Q: The target is ribosomal-protein-alanine N-acetyltransferase.

Target sequence: MCDDRDFWNILAQVELGLETAFISVDRDDRGIAGKFTVYNVLRGSSQSAMLGYNAFLPYAGTGRTWEALVLIVDTCFAAAPHGLELHRLEINCEPENARSIALARRLGFRHEGRSPRFQLLNGRWRDCEKFALTAEEWVPLRCCRPVTSQDPDPR

Starting minibinder: MDVYLEEPDEDGYVTVTIEGDDNLTVRLRQVDGDLHITVFDEDGNVLDSVTIEDADDISDVQFNVIYIR

Here is the predicted structure of the unmutated complex.
């Protein structure tokens, strides 16, 4: 069932050299549902960034994080001035974080491996399951519209 | 629907304004490392607020707002 509500946002013009964060707001009750970060941005021949995501209570576990991530990945791969012109996104999750891993897989991110003691968080070096997605692999998901796959042209 | 991002004001507030069918204002302010996020309606009423303790410095971060559902 596809609602003709306007949940496709028109983003402000972005500065490609900055990190970007998104605040998700629930359209119906106006609550702050989550915060998302596009960080560790590498330009030049990489055009990559890491994607972080956190849900706020009471919205955790309600599917709202996945809905926001679909829009955010679209934005990451879109052209300026409203997109970030990235080619590759990475998600790094602790092995115990089953919910974050499930979201990465549902978005279509490929598991690329596990890096022991990859990140220092809260005074400890944490193992990370590593996931990645390239623009060619991304199939935009939109309510009420068919998703069109395109064969990306390598640069 | 149009989303506008404003530079931090003199008190350190970053404001993101959403205009369209639903007019909202989202304000962010970092105080002593804590990031305060508040949503206002067009009349200035607070609709929701959250605080993220010990958040990363926001001075070089651009913020956007997305509607979901």
């Amino acid at each position: 069932m596809c609602d003709d509500r306007d949940f496709w946002n028109i983003l402000a013009q972005v500065e490609l050299g900055l990190e970007t964060a998104f605040i998700s707001v629930d359209r119906d009750d106006r609550g702050i549902a989550g915060k998302f970060t596009v960080y560790n941005v590498l330009r030049g021949s990489s055009q990559s960034a890491m994607l972080g995501y956190n849900a706020f209570l009471p919205y955790a576990g309600t599917g709202r994080t996945w809905e926001a991530l679909v829009l955010i990945v679209d934005t990451c791969f879109a052209a300026a001035p409203h997109g970030l012109e990235l080619h590759r996104l990475e998600i790094n999750c602790e092995p115990e974080n089953a919910r974050s891993i499930a979201l990465a897989r549902r978005l279509g991110f490929r598991h690329e491996g596990r890096s022991p003691r990859f990140q220092l968080l809260n005074g400890r070096w944490r193992d990370c399951e590593k996931f990645a997605l390239t623009a060619e692999e991304w199939v935009p998901l939109r309510c009420c519209r068919p998703v069109t796959s395109q064969d990306p042209d390598p640069r | 629907m149009d989303v506008y991002l404003e530079e931090p004001d003199e008190d350190g507030y970053v404001t993101v304004t959403i205009e369209g069918d639903d007019n909202l204002t989202v304000r962010l302010r970092q105080v002593d490392g804590d990031l305060h996020i508040t949503v206002f309606d067009e009349d200035g009423n607070v609709l929701d607020s959250v605080t993220i303790e010990d958040a990363d410095d926001i001075s070089d971060v651009q913020f956007n707002v997305i509607y979901i559902r």

A: All structures and outcomes here are computed predictions, untested by experiment.

Q: Binder Asn64, in strand 6, touches target Leu11 and Phe22, and its backbone hydrogen-bonds with target Ala21 and Ile23. Can N64V be regarded as beneficial for engaging the target?

A: No, it is predicted to be inconsequential, so the starting sequence remains the working design. Valine keeps the backbone bonds and the Phe22 contact but leaves Leu11. Elsewhere, binder Leu5 meets target Gln13 and Val14, while binder Ile66 loses target Ala68 and Ile72. These gains and losses may offset each other here.

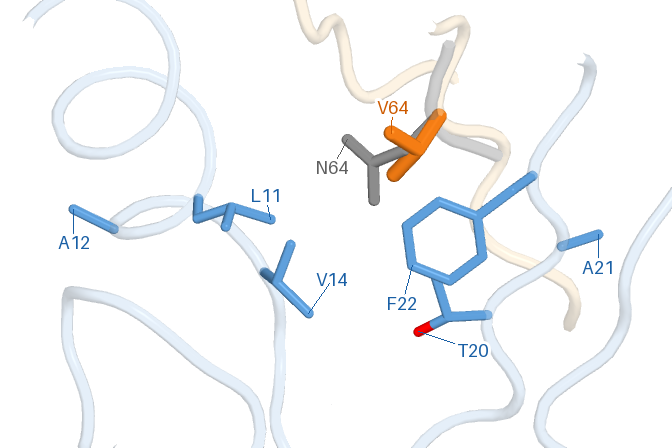
N64V beside target Leu11, Ala21 and Phe22, with the old side chain gray, the new one orange and target residues blue. Only one of the repeated predictions is pictured each time, with dashes for its possible hydrogen bonds; the text follows the consensus of the predictions, so the two can differ.

Q: Binder Val61, in the same strand, rests against target Glu19 and Ala21. For binding, is V61A an improvement or a regression?

A: A predicted regression. Alanine touches target Glu19 and Thr20 but no longer Ala21, and binder Leu28 and Phe63 both lose target Ile23. Alanine offers less nonpolar surface and favors strands less than valine does, which may loosen the packing nearby.

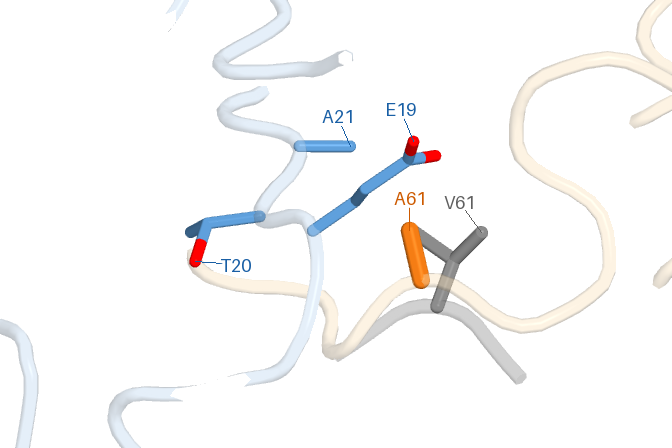
V61A with target Glu19, Thr20 and Ala21.

Q: Near the end of strand 6, binder Ile68 sits against target Ser24, Arg64 and Ala68 and pairs its backbone with target Val25 and Arg27. How does I68V stack up against the working design?

A: Ahead of it in predicted binding, so the swap is kept. Valine has the same partners, and binder Val3 gains a contact with target Ala12. Valine is branched like isoleucine but one carbon smaller, so it may fit more easily where the target's strand meets its helix.

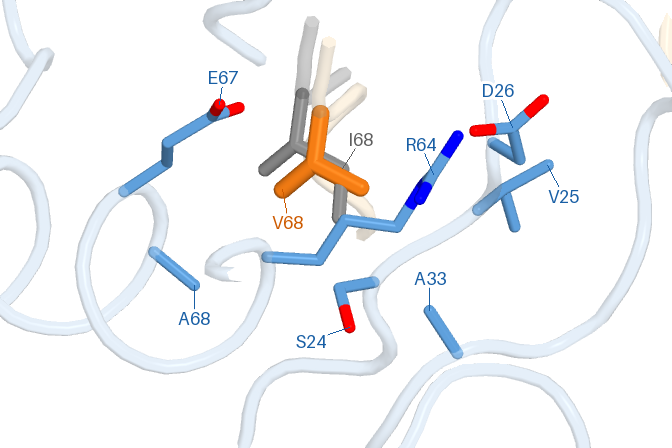
I68V among target Ser24, Val25, Arg64 and Ala68.

Q: Binder Val65, midway along strand 6, leans on target Val25. Does V65I reduce affinity?

A: Yes, it reduces predicted affinity. Isoleucine reaches target Ile23 as well as Val25, and hydrogen bonds appear from binder Asp60 and Asn64 to the target's backbone. However, binder Gln62 loses its hydrogen bond and packing with target Thr20, and binder Val3 leaves target Ala12. The extra bulk may nudge the strand into a poorer overall fit.

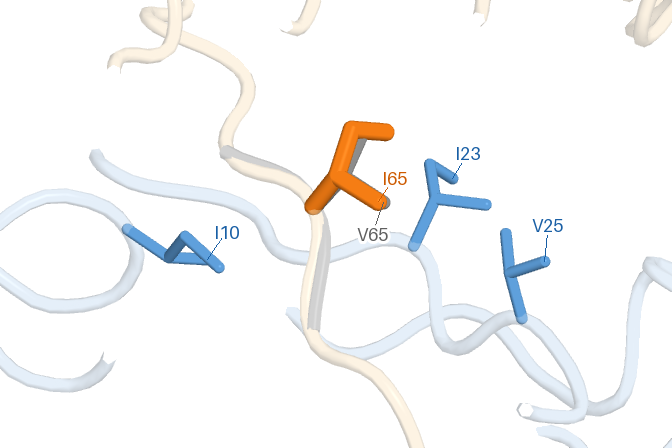
V65I with target Ile10, Ile23 and Val25.

Q: In strand 1, binder Val3 touches target Ala12. Can V3Y be considered beneficial?

A: No, it is modelled as detrimental. Tyrosine contacts target Leu71 instead, while binder Gln62 loses its hydrogen bonds to target Glu15 and Thr20 and its contact with target Leu18. Accommodating the large ring probably changes how the binder sits, at a cost to other parts of the interface.

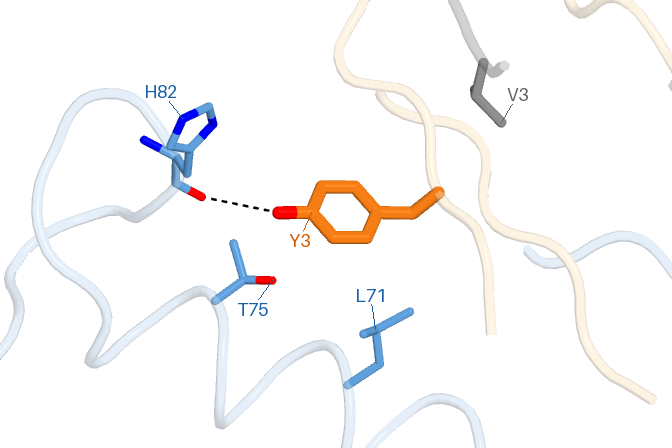
V3Y near target Leu71, Thr75 and His82, with the old binder laid onto the new pose.

Q: Binder Leu24, in strand 3, lies against target Arg30. Is L24D an improvement or a regression over the working design?

A: Neither; it is predicted to perform on par, and leucine stays. Aspartate remains against Arg30 and forms a salt bridge with it, but binder Gln62 loses target Val14 and Thr20. An exposed charge pair competes with water, so it may offer little to outweigh losses elsewhere.

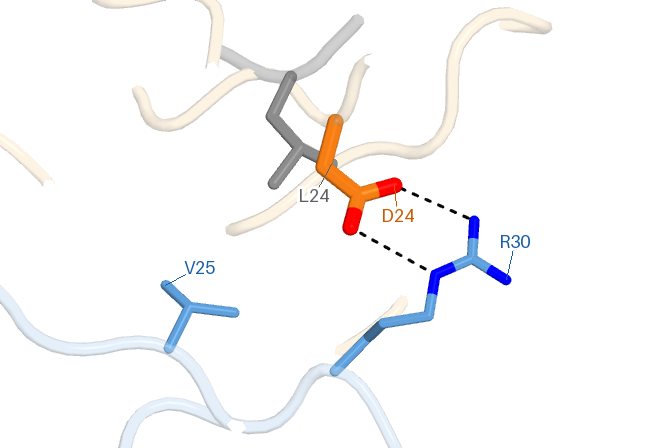
L24D beside target Val25 and Arg30.

Q: Binder Glu7 sits in a loop and has no lasting contact with the target. How does E7P compare on binding?

A: It comes out ahead in the prediction, and the working design now carries I68V+E7P. Proline makes no lasting contact either, so the contacts do not explain the gain. Its ring restricts the backbone and might steady the loop, and removing a negative charge could also matter.

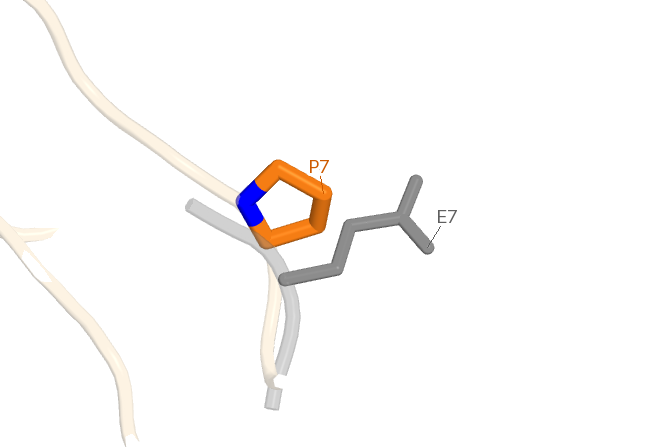
E7P, with no target residue close enough to be drawn.

Q: With Pro7 in place, binder Leu24 still touches target Arg30. Does L24D reduce affinity in this setting?

A: Yes, computed affinity falls. The salt bridge to Arg30 forms again, but the binder shifts, and its Gln62 loses target Val14 and Glu15, including the hydrogen bond to the Glu15 backbone. In both designs with this swap, the charge pair comes with losses at Gln62, suggesting a trade whose cost depends on the rest of the binder.

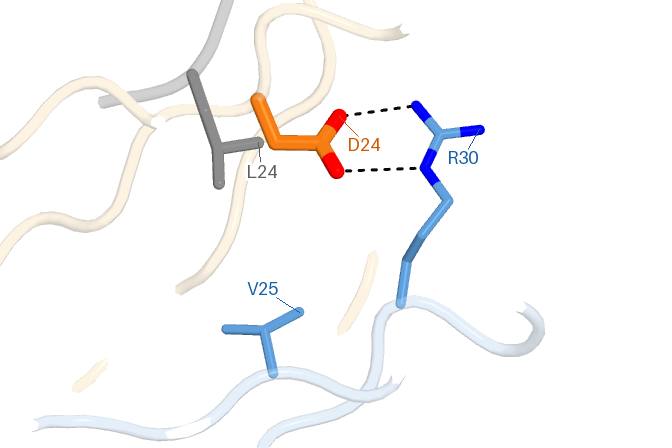
L24D in the Pro7 binder, with target Val25 and Arg30.

Q: Binder Asn64 still touches target Leu11 and Phe22 and pairs with target Ala21 and Ile23. Is N64V beneficial on top of I68V+E7P?

A: No, here it is predicted to be detrimental. As before, valine retains the backbone pairing and Phe22 but gives up Leu11. This time no new contacts appear elsewhere, which may leave that loss uncompensated. A swap that is neutral in one design need not be neutral in another.

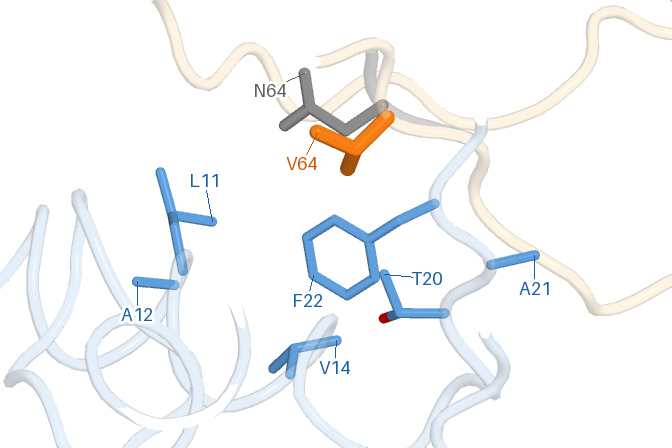
N64V with target Leu11, Ala12, Ala21 and Phe22.

Q: Binder Tyr67, in strand 6, rests on target Val25 and Arg27. Is Y67F an improvement or a regression?

A: Neither; predicted binding is about the same, and tyrosine stays. Phenylalanine touches the same residues, and binder Asp22 gains a salt bridge with target Arg27. The aromatic ring seems to supply the packing, with little need for the hydroxyl.

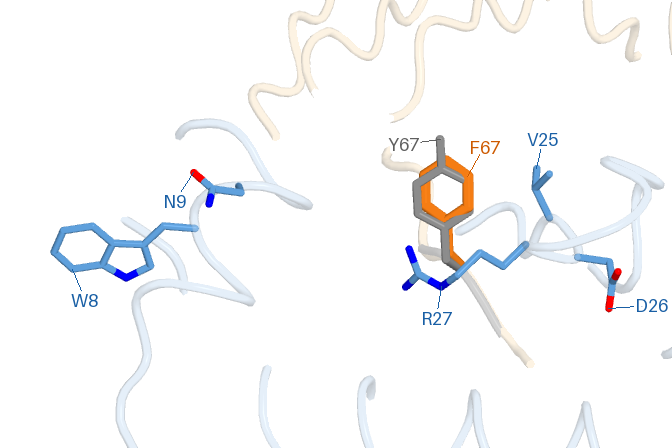
Y67F near target Asn9, Val25 and Arg27.

Q: Binder Val68 nestles against target Ser24, Arg64 and Ala68, with backbone bonds to target Val25 and Arg27. How does V68K stack up against the working design?

A: Far behind it in predicted binding. The binder cannot be placed reliably, so there are no new contacts to trust. A long, positive lysine probably suits this compact site poorly, especially with the like charge of target Arg64 nearby.

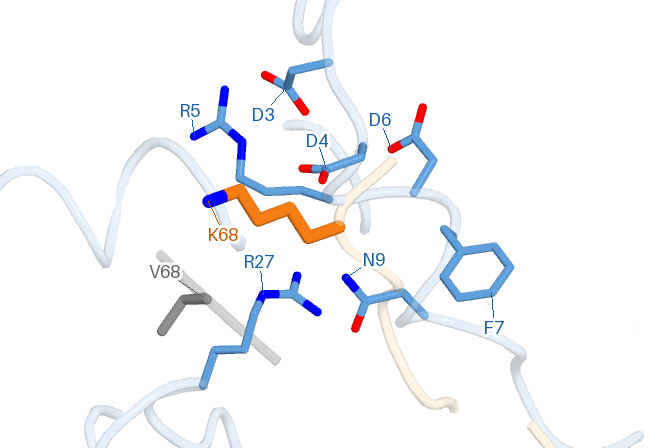
V68K laid onto the earlier design's pose, with target Asp6, Phe7, Asn9 and Arg27.

Q: At that same site by target Ser24, Arg64 and Ala68, V68I restores the binder's original residue. Does it reduce affinity?

A: Yes, it is expected to. Isoleucine keeps those contacts and the backbone bonds, and also touches target Glu67. This agrees with the earlier comparison of the two residues: the site seems to prefer the smaller side chain, and touching more of the target need not mean fitting it better.

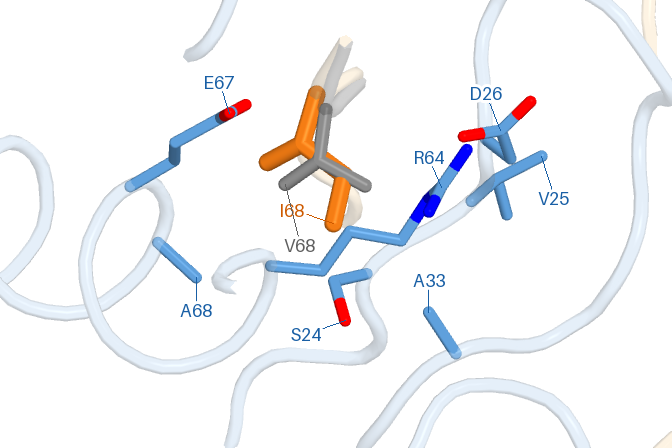
V68I among target Ser24, Arg64, Glu67 and Ala68.

Q: In strand 5, binder Asp48 touches target Gly31 and Ile32 and hydrogen-bonds to the Ile32 backbone. Can D48A be regarded as beneficial?

A: No, it is predicted to be strongly detrimental, and no dependable binding arrangement emerges. Alanine's methyl group cannot accept a hydrogen bond as aspartate's carboxylate can. That bond likely helps anchor the binder to this target loop.

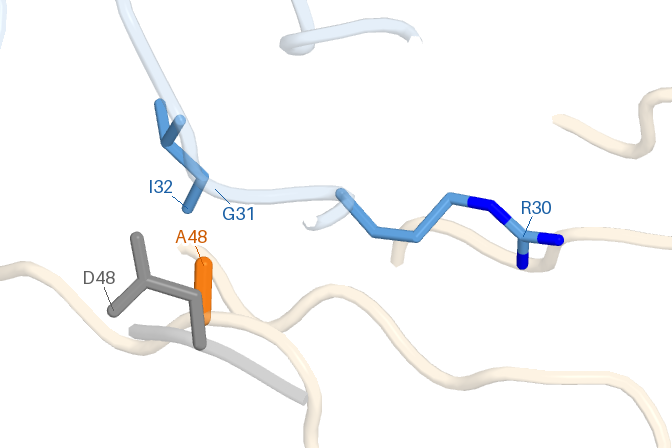
D48A laid onto the earlier design's pose, beside target Arg30, Gly31 and Ile32.

Q: Binder Val39, in strand 4, also touches target Ile32. Is V39K an improvement or a regression?

A: A large regression in predicted binding, with the binder's position left uncertain. Target Ile32 is surrounded by binder Ile37, Val39 and Val50 in the working design. Lysine would bring a charge into that nonpolar cluster, where shedding its water is probably costly.

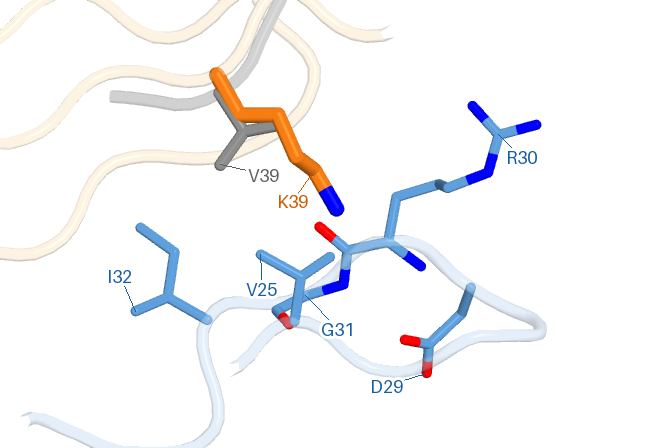
V39K laid onto the earlier design's pose, near target Val25, Arg30 and Ile32.

Q: Binder Val65 contacts target Val25. Where does V65R stand against the working design?

A: Far behind, according to the prediction, which settles on no trustworthy complex. Arginine is long and charged, and probably cannot fit against this nonpolar surface without disturbing the paired strands. Since even isoleucine fares worse than valine here, size may matter as well as charge.

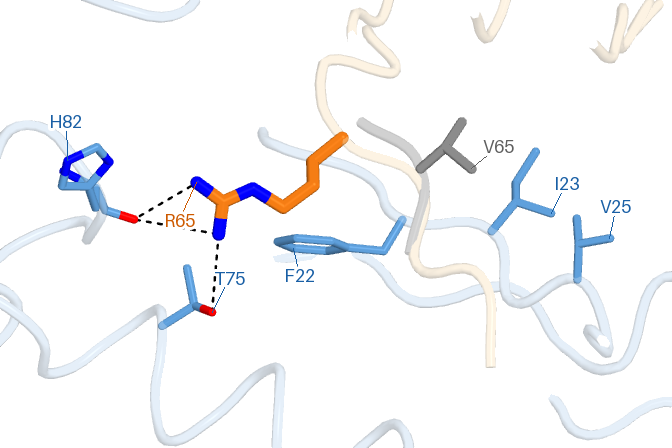
V65R with target Phe22, Ile23 and Val25.

Q: In the working design, binder Val61 touches target Glu19, Thr20 and Ala21. Does V61F reduce affinity?

A: Yes, modelled affinity drops sharply. Phenylalanine keeps those partners and adds target Thr37 and Tyr39, so the contacts alone do not account for the drop. The ring may crowd this end of the strand. Taken with the alanine result, this suggests a site suited to a medium, branched side chain.

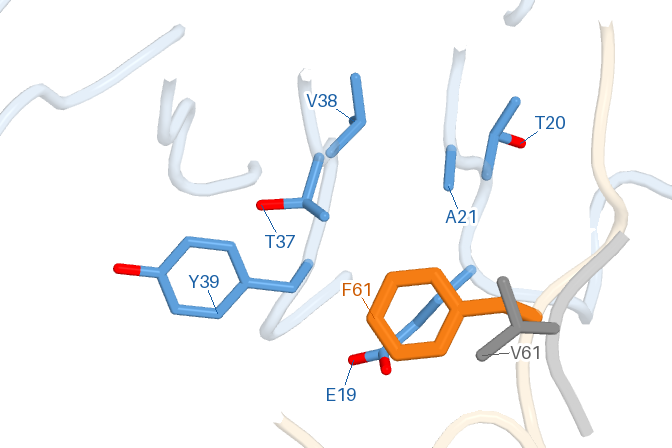
V61F among target Glu19, Ala21, Thr37 and Tyr39.

Q: Binder Asn23 is a loop residue without a consistent target partner. Is N23E beneficial for engagement?

A: No, it is computed to be detrimental. Glutamate finds no consistent partner either. Its neighbor, binder Leu24, gains target Val25, while binder Gln62 loses its packing against target Glu15 and Thr20 and its hydrogen bond to Thr20. The effect seems indirect, perhaps through the loop's shape or its added charge.

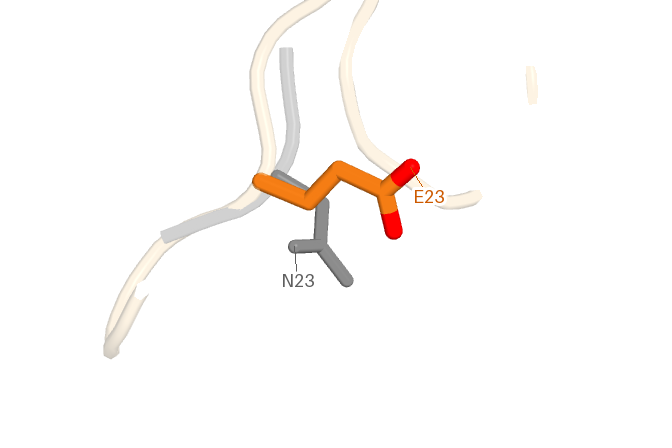
N23E, with no target residue near enough to be shown.

Q: Binder Leu5, in strand 1, only grazes target Gln13. Is L5Q an improvement or a regression?

A: A predicted improvement, and it joins the working design. Glutamine has no persistent target contact, but binder Asn64 gains a hydrogen bond to the backbone of target Ala12, and binder Tyr67 meets target Arg30. A polar residue may suit this edge better than a little-used leucine, letting the nearby interface settle.

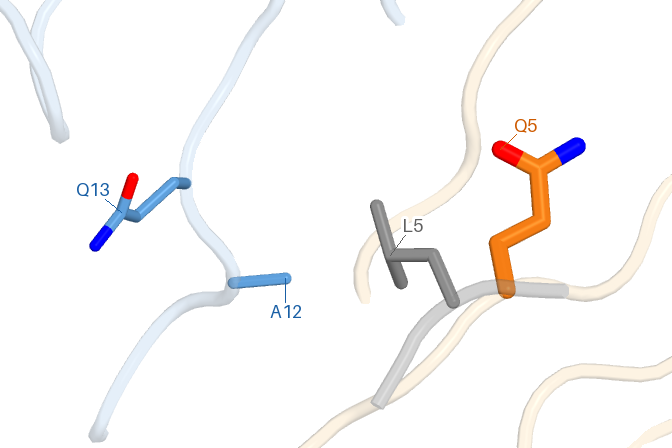
L5Q near target Ala12 and Gln13.

Q: Binder Val39 still rests against target Ile32. How does V39L stack up against the working design?

A: Roughly level in predicted binding, so valine stays. Leucine reaches target Val25 as well as Ile32, binder Ile66 meets target Phe7, and binder Arg69 hydrogen-bonds to the backbone of target Thr62. In exchange, binder Leu24 loses target Arg30, and binder Leu28 and Ile37 lose target Ile23. The cluster apparently rearranges around a larger nonpolar residue without net gain.

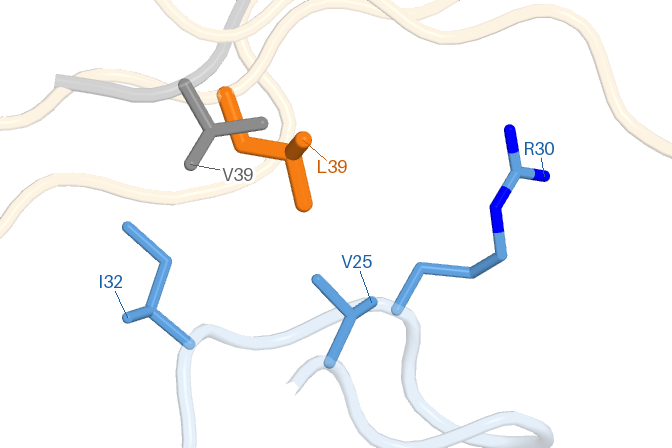
V39L with target Val25, Arg30 and Ile32.

Q: Which design is best overall?

A: The one carrying I68V+E7P+L5Q. Its predicted binding is far better than that of the start, and its interface is modelled with confidence.

Final sequence: MDVYQEPPDEDGYVTVTIEGDDNLTVRLRQVDGDLHITVFDEDGNVLDSVTIEDADDISDVQFNVIYVR

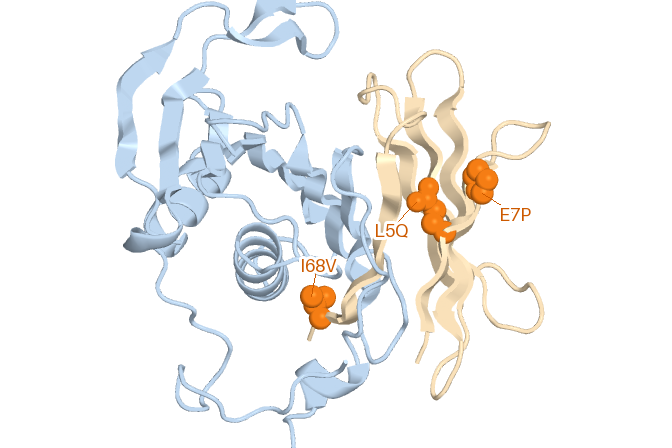
The whole final complex, with the target pale blue, the binder pale orange and the side chains changed by I68V+E7P+L5Q as orange spheres.

Q: What does this target want from a binder?

A: The predictions favor a strand that pairs, backbone to backbone, with the target from Glu19 to Arg27. Along that binder strand, they prefer compact, branched valine at positions 61, 65 and 68 over every alternative tried. Polar Gln62 and Asn64 reach the target loop around Ala12 to Glu15, and several poorer designs lose Gln62 contacts. Either tyrosine or phenylalanine serves at binder position 67. Binder Phe63 and Ile66 add nonpolar packing, though no swap tests them.

Beside the strand, the predictions favor holding target Ile32 with a nonpolar cluster, including valine or leucine at binder position 39, and with a hydrogen bond from binder Asp48 to its backbone. Outside the steady contacts, they prefer proline at binder position 7 and glutamine at 5.

They argue most strongly against long, positive side chains at binder positions 39, 65 and 68, a bulky ring at 61, and removal of the Asp48 carboxylate. They also disfavor tyrosine at 3 and glutamate at 23, while aspartate at 24 and valine at 64 are neutral at best.